# A nanobody against a bacterial methyltransferase domain protein

The target was a bacterial protein containing a type 11 methyltransferase domain.

Target sequence: MKDSTSRFSDRVDNYVKYRPSYPEAVLDCLKTHCGLTSESLIADIGSGTGISSQLFLEHHNTVYGVEPNAEMRSAAERLLGTYQNFHSINGTAEETSLPTGKFDIVVAGQAFHWFDQSRARQEFQRILKPGGWGALIWNERRTDTTPFLRAYEALLLEYATDYQDVNHTRITDDDFAHFFAPDSFSKFTFQNEQIFDLPALTGRVLSSSYCPNQGDAGYDEMLHQLNVIFEDHQTAGRVRFEYDTNVYLGQFA

Starting nanobody: QVQLQESGGGLVQAGGSLRLSCAASERLSGFYGMGWFRQAPGREREFLAQINIGNGITYYAESVKDRTTISRDNAKNTVYLEMNNLNADDTGIYFCAAAIGPDGRLRGELVYWGQGTQVTVSS

Structure prediction before any mutation:
Amino acid sequence: MKDSTSRFSDRVDNYVKYRPSYPEAVLDCLKTHCGLTSESLIADIGSGTGISSQLFLEHHNTVYGVEPNAEMRSAAERLLGTYQNFHSINGTAEETSLPTGKFDIVVAGQAFHWFDQSRARQEFQRILKPGGWGALIWNERRTDTTPFLRAYEALLLEYATDYQDVNHTRITDDDFAHFFAPDSFSKFTFQNEQIFDLPALTGRVLSSSYCPNQGDAGYDEMLHQLNVIFEDHQTAGRVRFEYDTNVYLGQFA
Amino acid sequence: QVQLQESGGGLVQAGGSLRLSCAASERLSGFYGMGWFRQAPGREREFLAQINIGNGITYYAESVKDRTTISRDNAKNTVYLEMNNLNADDTGIYFCAAAIGPDGRLRGELVYWGQGTQVTVSS
């Protein structure tokens, strides 16, 4: 059990520290296919800690980040506090509290698969301008393209066994197709990566939902095995996480 | 800070049923998943059941799925656990948990925990 003296806000901040950002190619994709400009009005649905909102804010867009959880909203407000064009909204994907017909692009990331997708689709359609775009953006860590990634995935599977079926349930193109149906979508894939030394890799693992809590069985052994895997696969003291950043684009008729 | 309050524990006869409540201090829509764990004396905490708040999908530990139901009442900000056909092995402390991380898993740093409620199954 997590120590009661550990502030929950610190745990959220630690989570943010070890997550990948989105590559700049995502913006280029949206410029090319959705007509994104700095004048485009963005709704970021399920914005969480604000990582996806930050991408658009750096492009000078006005962004409305919709997040129902107060601790996640507070983290986003701390991360994005210097941006005058960020608006933090308490709402859900199904009831955003955003005005009808005002947004050029509605974006959702990792939180997407937890939405009531039918109601969320209706809400996306409501807040979008005619001709506006839905953009679902998904960072997916590669699990099998290098010996390191295969060993790391095996480590997670061994020590996160009580989530076995849930941990291996992956969002697929069919899930995104269901969301856009009966409308079509386009998919674009961009490469992304993170480089870790051992302390950073350890921090990344400890911040993940796959990690046992300190004091649970397997915690100490998992960290020991992580060290072994790192030493077996590091080059110049570093290992590499590879990601595919997928962008699913569609309009709603 | 979010508070989770379990209730409904106590002494239960073998063969009987358990009905626990977990009241959240905030609306359930602020969480991705909620669920239940238990800890028997001298054993590690074990997962029992989870409900995804957004889409209502439920997940159960294989060992209890045939006699266990998780449900929710959004108006009361409450998640429930029902378990039937209890036996002595079901004795332990039952914990409610709520996930705010985007993968919705009830493990790791982005989970609120209740204080737990004792359930004792007598023969």
């Amino acid at each position: 059990m997590k120590d009661s003296t550990s502030r929950f806000s610190d745990r959220v901040d630690n989570y943010v520290k070890y997550r990948p950002s989105y590559p700049e190619a995502v913006l280029d994709c949206l410029k090319t296919h959705c007509g994104l400009t700095s004048e485009s009005l963005i709704a970021d649905i399920g914005s969480g800690t604000g990582i996806s909102s930050q991408l658009f804010l750096e492009h000078h867009n006005t962004v409305y980040g919709v997040e129902p959880n107060a601790e996640m909203r507070s983290a986003a407000e701390r991360l994005l506090g210097t941006y005058q064009n960020f608006h933090s909204i308490n709402g859900t994907a199904e009831e955003t509290s955003l005005p009808t017909g005002k947004f050029d692009i509605v974006v959702a990331g990792q939180a997407f698969h937890w939405f009531d997708q039918s109601r969320a689709r209706q809400e996306f359609q409501r807040i979008l301008k005619p001709g506006g775009w839905g953009a679902l953006i998904w960072n997916e860590r590669r699990t099998d393209t290098t010996p390191f990634l295969r060993a790391y995935e095996a480590l997670l599977l061994e020590y996160a066994t009580d989530y076995q079926d849930v941990n291996h349930t992956r969002i697929t193109d069919d899930d995104f197709a269901h969301f856009f149906a009966p409308d079509s979508f386009s998919k674009f894939t961009f490469q992304n990566e993170q480089i870790f030394d051992l302390p950073a890799l350890t921090g990344r693992v400890l911040s993940s939902s796959y990690c046992p809590n300190q004091g649970d069985a397997g915690y100490d052994e998992m960290l020991h095995q992580l060290n072994v895997i790192f030493e077996d696969h590091q080059t110049a003291g570093r290992v590499r996480f590879e990601y595919d950043t997928n962008v699913y684009l569609g309009q709603f008729a | 800070q979010v508070q989770l309050q379990e209730s409904g524990g106590g002494l239960v006869q073998a063969g009987g049923s358990l009905r626990l409540s977990c009241a959240a201090s905030e609306r359930l829509s602020g969480f991705y998943g909620m669920g239940w764990f238990r800890q028997a004396p001298g054993r590690e905490r074990e997962f029992l059941a989870q409900i995804n708040i957004g889409n209502g999908i439920t997940y159960y530990a294989e060992s209890v799925k045939d006699r266990t139901t998780i449900s929710r009442d959004n108006a009361k900000n409450t998640v429930y656990l029902e378990m039937n056909n209890l036996n002595a092995d079901d004795t332990g402390i039952y914990f409610c948990a709520a996930a705010i991380g985007p993968d919705g898993r009830l493990r790791g740093e982005l989970v609120y925990w209740g204080q737990g409620t004792q359930v004792t199954v007598s023969s």

The site spanned several target helices and loops, including an N-terminal helix bearing F8, R11 and Y15, a patch around N69, the segment around W114, and loops carrying D162 and S209. Numbering is sequential along each chain and follows no antibody scheme.

All structures and binding effects here came from computation rather than experiment. Each mutant was built on and compared with the reference, meaning the best design up to that point.

## CDR1 and CDR3 across the site

E109Q was expected to make no real difference. In CDR3, E109 lay against the target's R11 and hydrogen-bonded to it through its own backbone. Glutamine kept both interactions and added a hydrogen bond to the target's N14, suggesting that the negative charge mattered little. The starting design remained the reference.

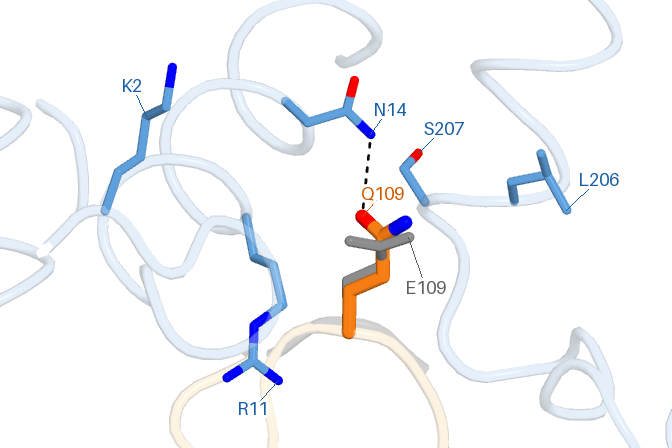
E109Q beside the target's R11, N14, L206 and S207, with the old side chain gray, the new one orange and target residues blue. In every panel, a dashed line is a polar contact in that particular model; some don't hold up in repeat predictions, and the text doesn't count them.

S29W, in CDR1, was expected to hurt. Serine had only grazed the target's P68 and T92, whereas tryptophan rested against T92. Elsewhere, framework residue W113 lost its contact with the target's M1. The bulky ring may have shifted the nanobody, though the contacts offered no firm explanation.

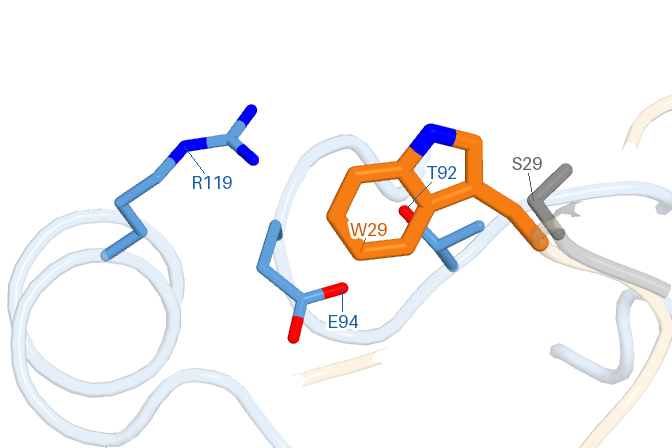
S29W with the target's T92, E94 and R119.

For G30F+D103N, the prediction was that binding would be badly hurt. In the reference, the backbone of G30 in CDR1 had hydrogen-bonded to the target's N69, while D103 in CDR3 had bonded to the target's S209 and, through its backbone, to W114. The mutant could not be placed reliably, so neither the added ring nor the lost charge could be singled out.

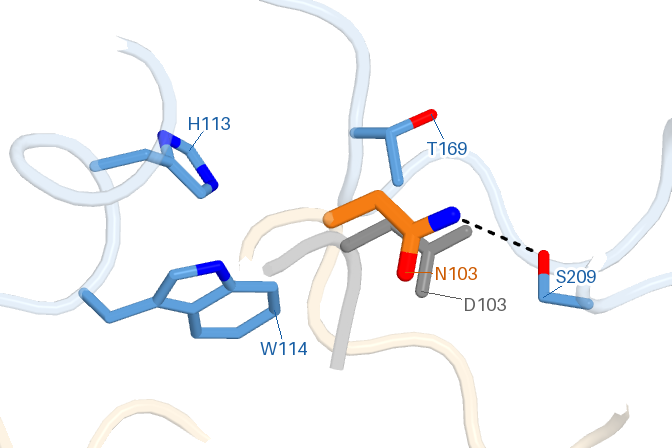
D103N among the target's H113, W114, T169 and S209.

The CDR3 pair I100V+G104L was also expected to hurt greatly. I100 had nestled among the target's F8, N69 and M72, and G104 had just brushed its W114. No trustworthy arrangement of the mutant complex emerged. Valine might have underfilled that patch, or leucine might have crowded a turn suited to glycine.

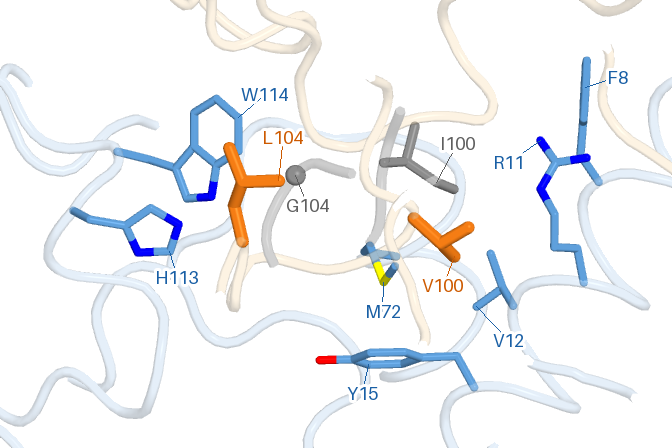
I100V+G104L with the target's F8, Y15, M72 and W114.

Y32V+D103Y was predicted to do severe harm. It removed a CDR1 ring that had leaned on the target's A111 and W114, and put a much larger residue in place of the aspartate bonded to the target's S209. The binding mode again became uncertain. Both mutants that replaced D103 thus fared badly, but each carried another substitution.

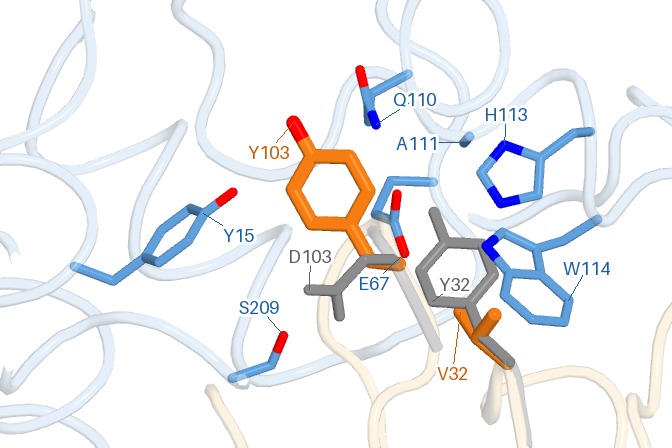
Y32V+D103Y laid onto the earlier design's pose, near the target's A111, H113, W114 and S209.

S29T was expected neither to help nor to hurt. Like serine, threonine only skimmed the target's P68 and T92. Elsewhere, the nanobody's L106 gained a backbone hydrogen bond to the target's N213 and E109 reached the target's L206, while Y32 slipped off the target's A111. The substitution was not kept.

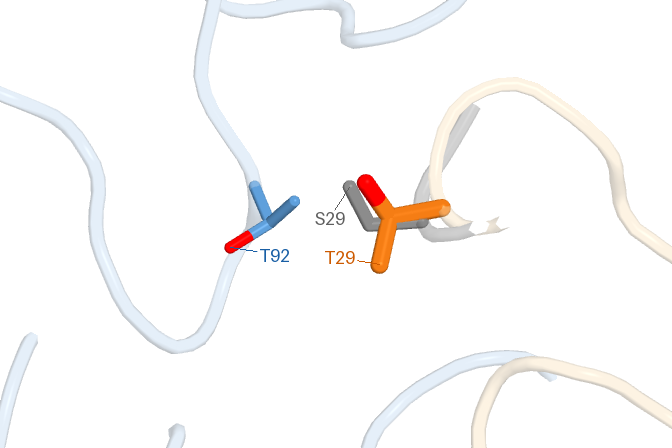
S29T next to the target's T92.

G30V was expected to help, and it became the new reference. Where glycine had offered a backbone hydrogen bond to the target's N69, valine laid a side chain against both P68 and N69. A small branched hydrocarbon suits the face of a proline ring, which plausibly explained the gain. Farther away, the nanobody's E109 met the target's S207 and Y112 hydrogen-bonded to the target's E71, although framework W113 left the target's M1.

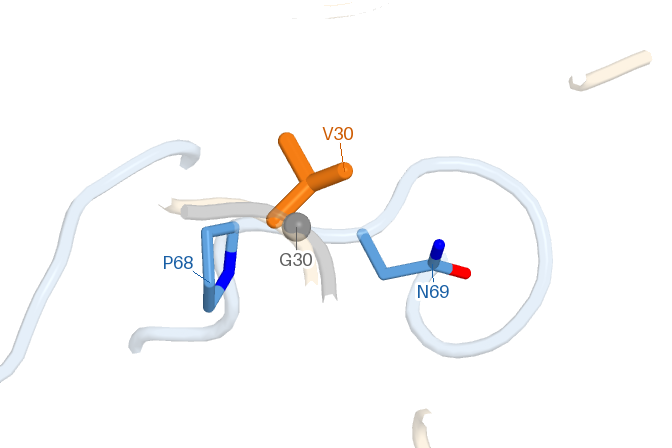
G30V with the target's P68 and N69.

## Around the target's W114

G54I+E109W was expected to hurt considerably, despite making new contacts. In CDR2, isoleucine pressed against the target's W114 and D116, which glycine had scarcely reached. Tryptophan at 109 spread over the target's R11, N14, Y15, Y18, L206 and S207 and bonded to the L206 backbone, but gave up the hydrogen bonds to R11 and N14. The nanobody's Y32 and P102 also lost the target's A111 and Y15, respectively, so the added bulk may have disturbed the fit of the loops.

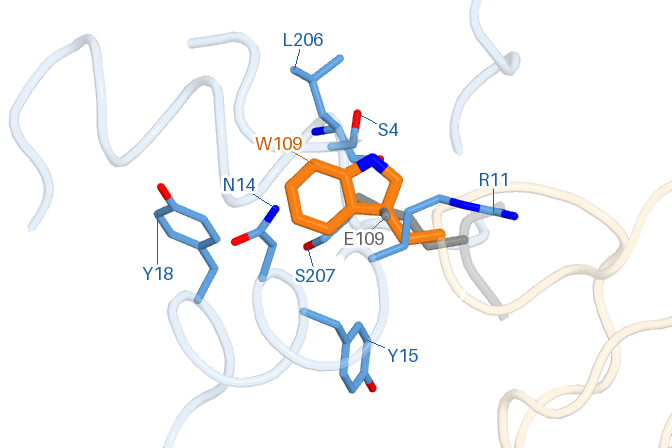
E109W amid the target's R11, N14, Y15, Y18, L206 and S207.

Y32I+G33A, in CDR1, was predicted to help and joined G30V in the reference. Isoleucine kept tyrosine's contact with the target's W114 but not with A111, and residue 33 had no stable target contact before or after. The visible gain was in CDR2, where N55 now hydrogen-bonded to the backbone of the target's H113 and paired backbone to backbone with W114. Meanwhile, the nanobody's R105 lost a salt bridge to the target's D162. A smaller residue 32 may have let CDR2 approach, but the two substitutions were never tested apart.

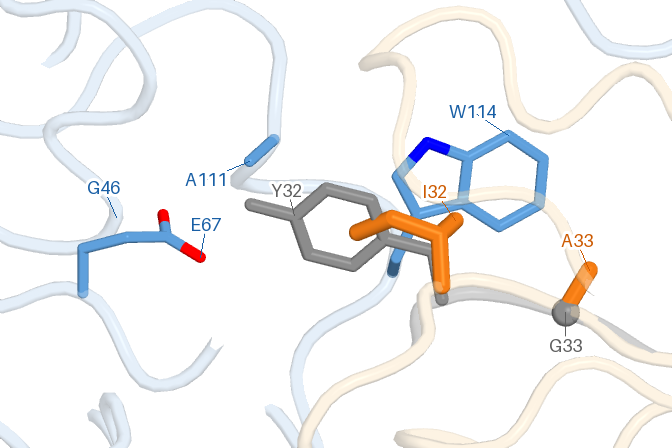
Y32I+G33A near the target's G46, E67, A111 and W114.

N52G was expected to help as well, and was carried forward. This CDR2 asparagine had rested on the target's W114, which glycine hardly touched. With the side chain gone, however, the nanobody's A33 and N55 both settled against W114 and framework F47 reached the target's V166, although P102 in CDR3 lost the target's Y15. The asparagine had probably been holding its neighbours away from the broad indole ring.

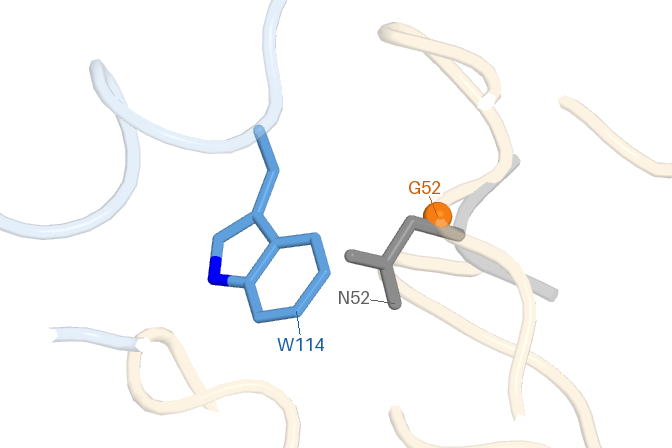
N52G beside the target's W114.

## The middle of CDR3

The prediction for P102G was that it would hurt. Proline had fitted against the target's Q110 and A111 and made a backbone hydrogen bond to W114, whereas glycine managed only a glancing contact with the target's Y15. New contacts from the nanobody's D103, R105 and R107 did not compensate, and F47 came away from the target's V166. The proline ring likely supplied both a nonpolar surface and stiffness to the loop.

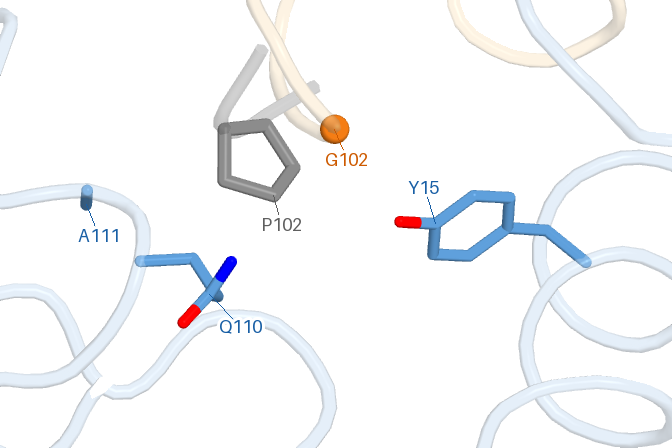
P102G with the target's Y15, Q110 and A111.

R105N left predicted binding about where it was, and the reference stood. Arginine had hydrogen-bonded to the backbone of the target's T161 and lain along S209 and Y210. Asparagine kept only Y210. Nearby, P102 regained the target's Y15 while R107 lost the target's T161. Neither the length nor the charge of R105 appeared essential.

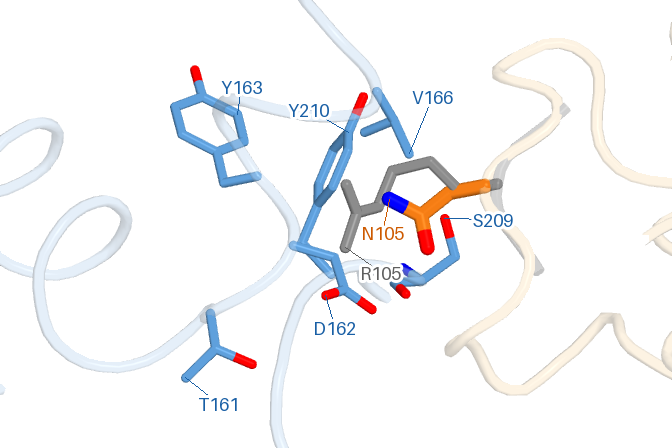
R105N near the target's T161, D162, S209 and Y210.

## CDR2 and CDR3, from W114 to the neighbouring target loops

G52L was expected to hurt severely. Leucine restored a direct contact with the target's W114, but the nanobody's A33 came off that residue and N55 lost its backbone pairing with it. A backbone hydrogen bond from V30 to the target's N69, present in the reference, also disappeared. With glycine favored over both asparagine and leucine, position 52 seemed to serve best by leaving room.

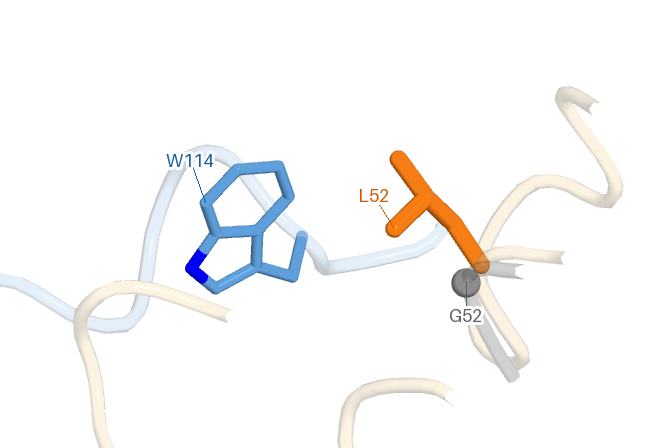
G52L next to the target's W114.

N55M+Y59S, both in CDR2, was predicted to hurt. Methionine lay against the target's F115, D116 and Q117, giving up asparagine's hydrogen bonds to the H113 and W114 backbone. Serine lost tyrosine's contact with the target's H168. CDR1 loosened too, with V30 leaving the target's N69 and A33 leaving W114. An amide suits exposed backbone better than a thioether does, but the missing tyrosine could equally have mattered.

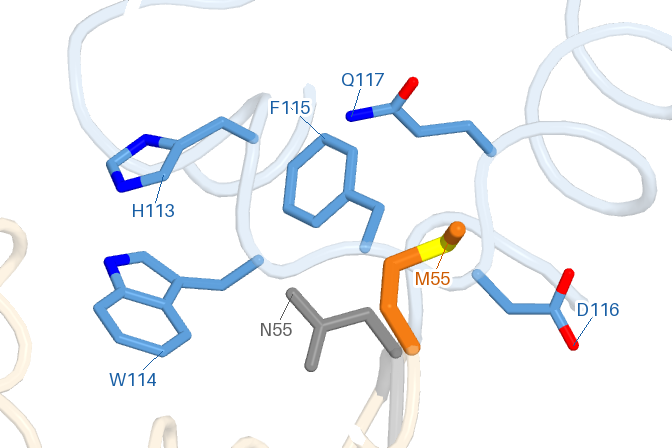
N55M along the target's H113, W114, F115, D116 and Q117.

R105W was expected to be roughly neutral and was not adopted. Tryptophan exchanged arginine's contacts for one with the target's V166 and a backbone hydrogen bond to S209. The nanobody's I32 and F47 gained the target's A111 and D162, respectively, while the losses included the hydrogen bond from D103 to the target's S209. Position 105 evidently tolerated very different side chains.

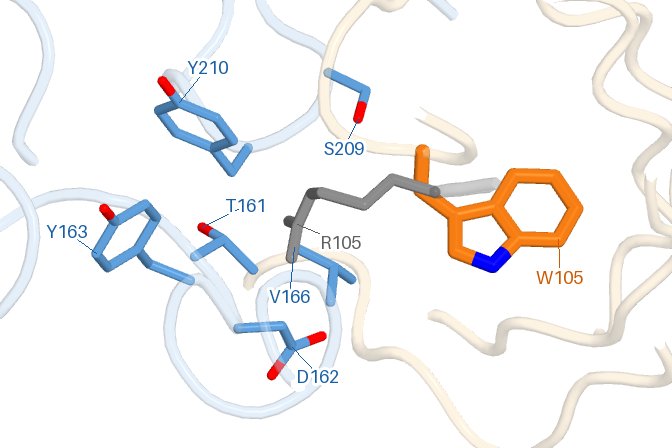
R105W with the target's T161, V166, S209 and Y210.

Together, Q50Y+P102R were expected to hurt. In CDR2, tyrosine traded glutamine's hydrogen bond to the target's H168 for contact with W114 and V166. Arginine preserved proline's contacts and added hydrogen bonds to the backbone of the target's G46 and G109. However, the nanobody's E44 and E109 lost their bonds to the target's A217 and N14. Burying a charge or freeing the loop may have been costly, though the tyrosine's share was unknown.

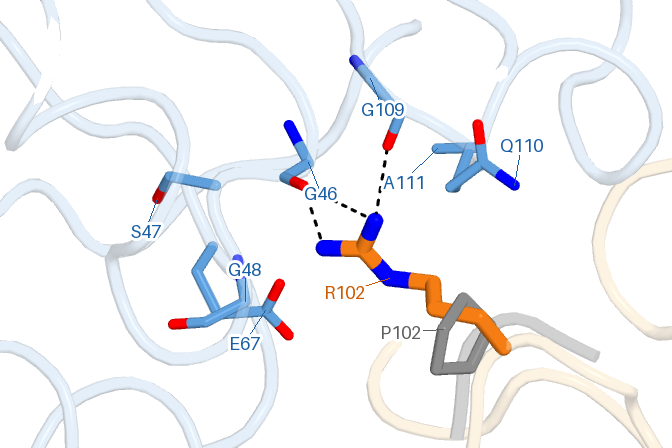
P102R among the target's G46, G109, Q110 and A111.

N55F+Y112V was predicted to hurt a great deal. Phenylalanine removed the amide at the CDR2 position that had bonded to the backbone of the target's H113 and W114, and valine removed a CDR3 ring that had rested on the target's F8. The complex could not be modelled with confidence, leaving the part played by each unresolved.

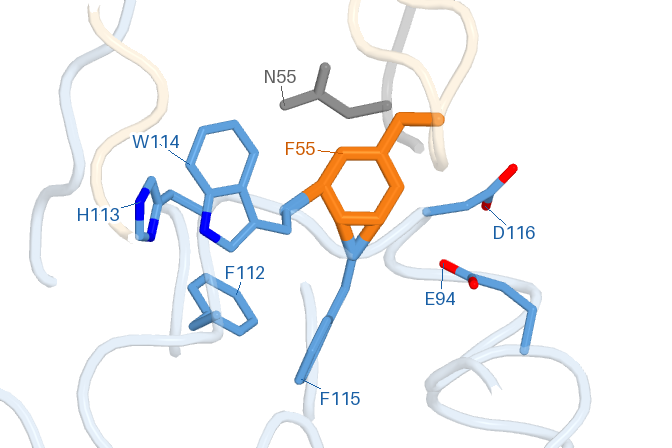
N55F near the target's F112, H113, W114, F115 and D116.

## The interface as a whole

The best design was G30V+Y32I+G33A+N52G. Its interface was confidently modelled, and its substitutions together were expected to help greatly relative to the start.

Final nanobody: QVQLQESGGGLVQAGGSLRLSCAASERLSVFIAMGWFRQAPGREREFLAQIGIGNGITYYAESVKDRTTISRDNAKNTVYLEMNNLNADDTGIYFCAAAIGPDGRLRGELVYWGQGTQVTVSS

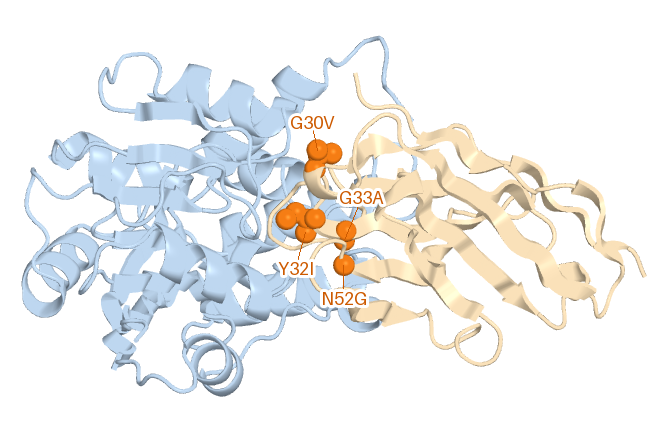
The whole final complex, with the target pale blue, the nanobody pale orange and side chains that differ from the start as orange spheres.

Above all, the predictions favored a close fit around the target's W114: aliphatic I32 and small A33 against it, glycine at 52 to leave room, and polar N55 bonding to the adjoining backbone. They also favored a compact hydrophobic residue at 30, facing the target's P68 and N69.

In CDR3, they favored proline at 102 against the target's Q110 and A111. The nanobody's hydrophobic I100, L110 and Y112 covered the target's N-terminal helix, and D103 bonded to the target's S209. These looked worth keeping, although none was tested alone. Position 105 was permissive, 109 accepted glutamate or glutamine, and 29 accepted serine or threonine.

The predictions argued against bulk at 29 or 52 and glycine at 102. Less certainly, since the evidence came from paired substitutions, they disfavored large hydrophobic residues at 30, 54, 55, 103, 104 and 109. Extra contacts from a bigger side chain were a poor guide when they came at the expense of the neighbouring residues' fit.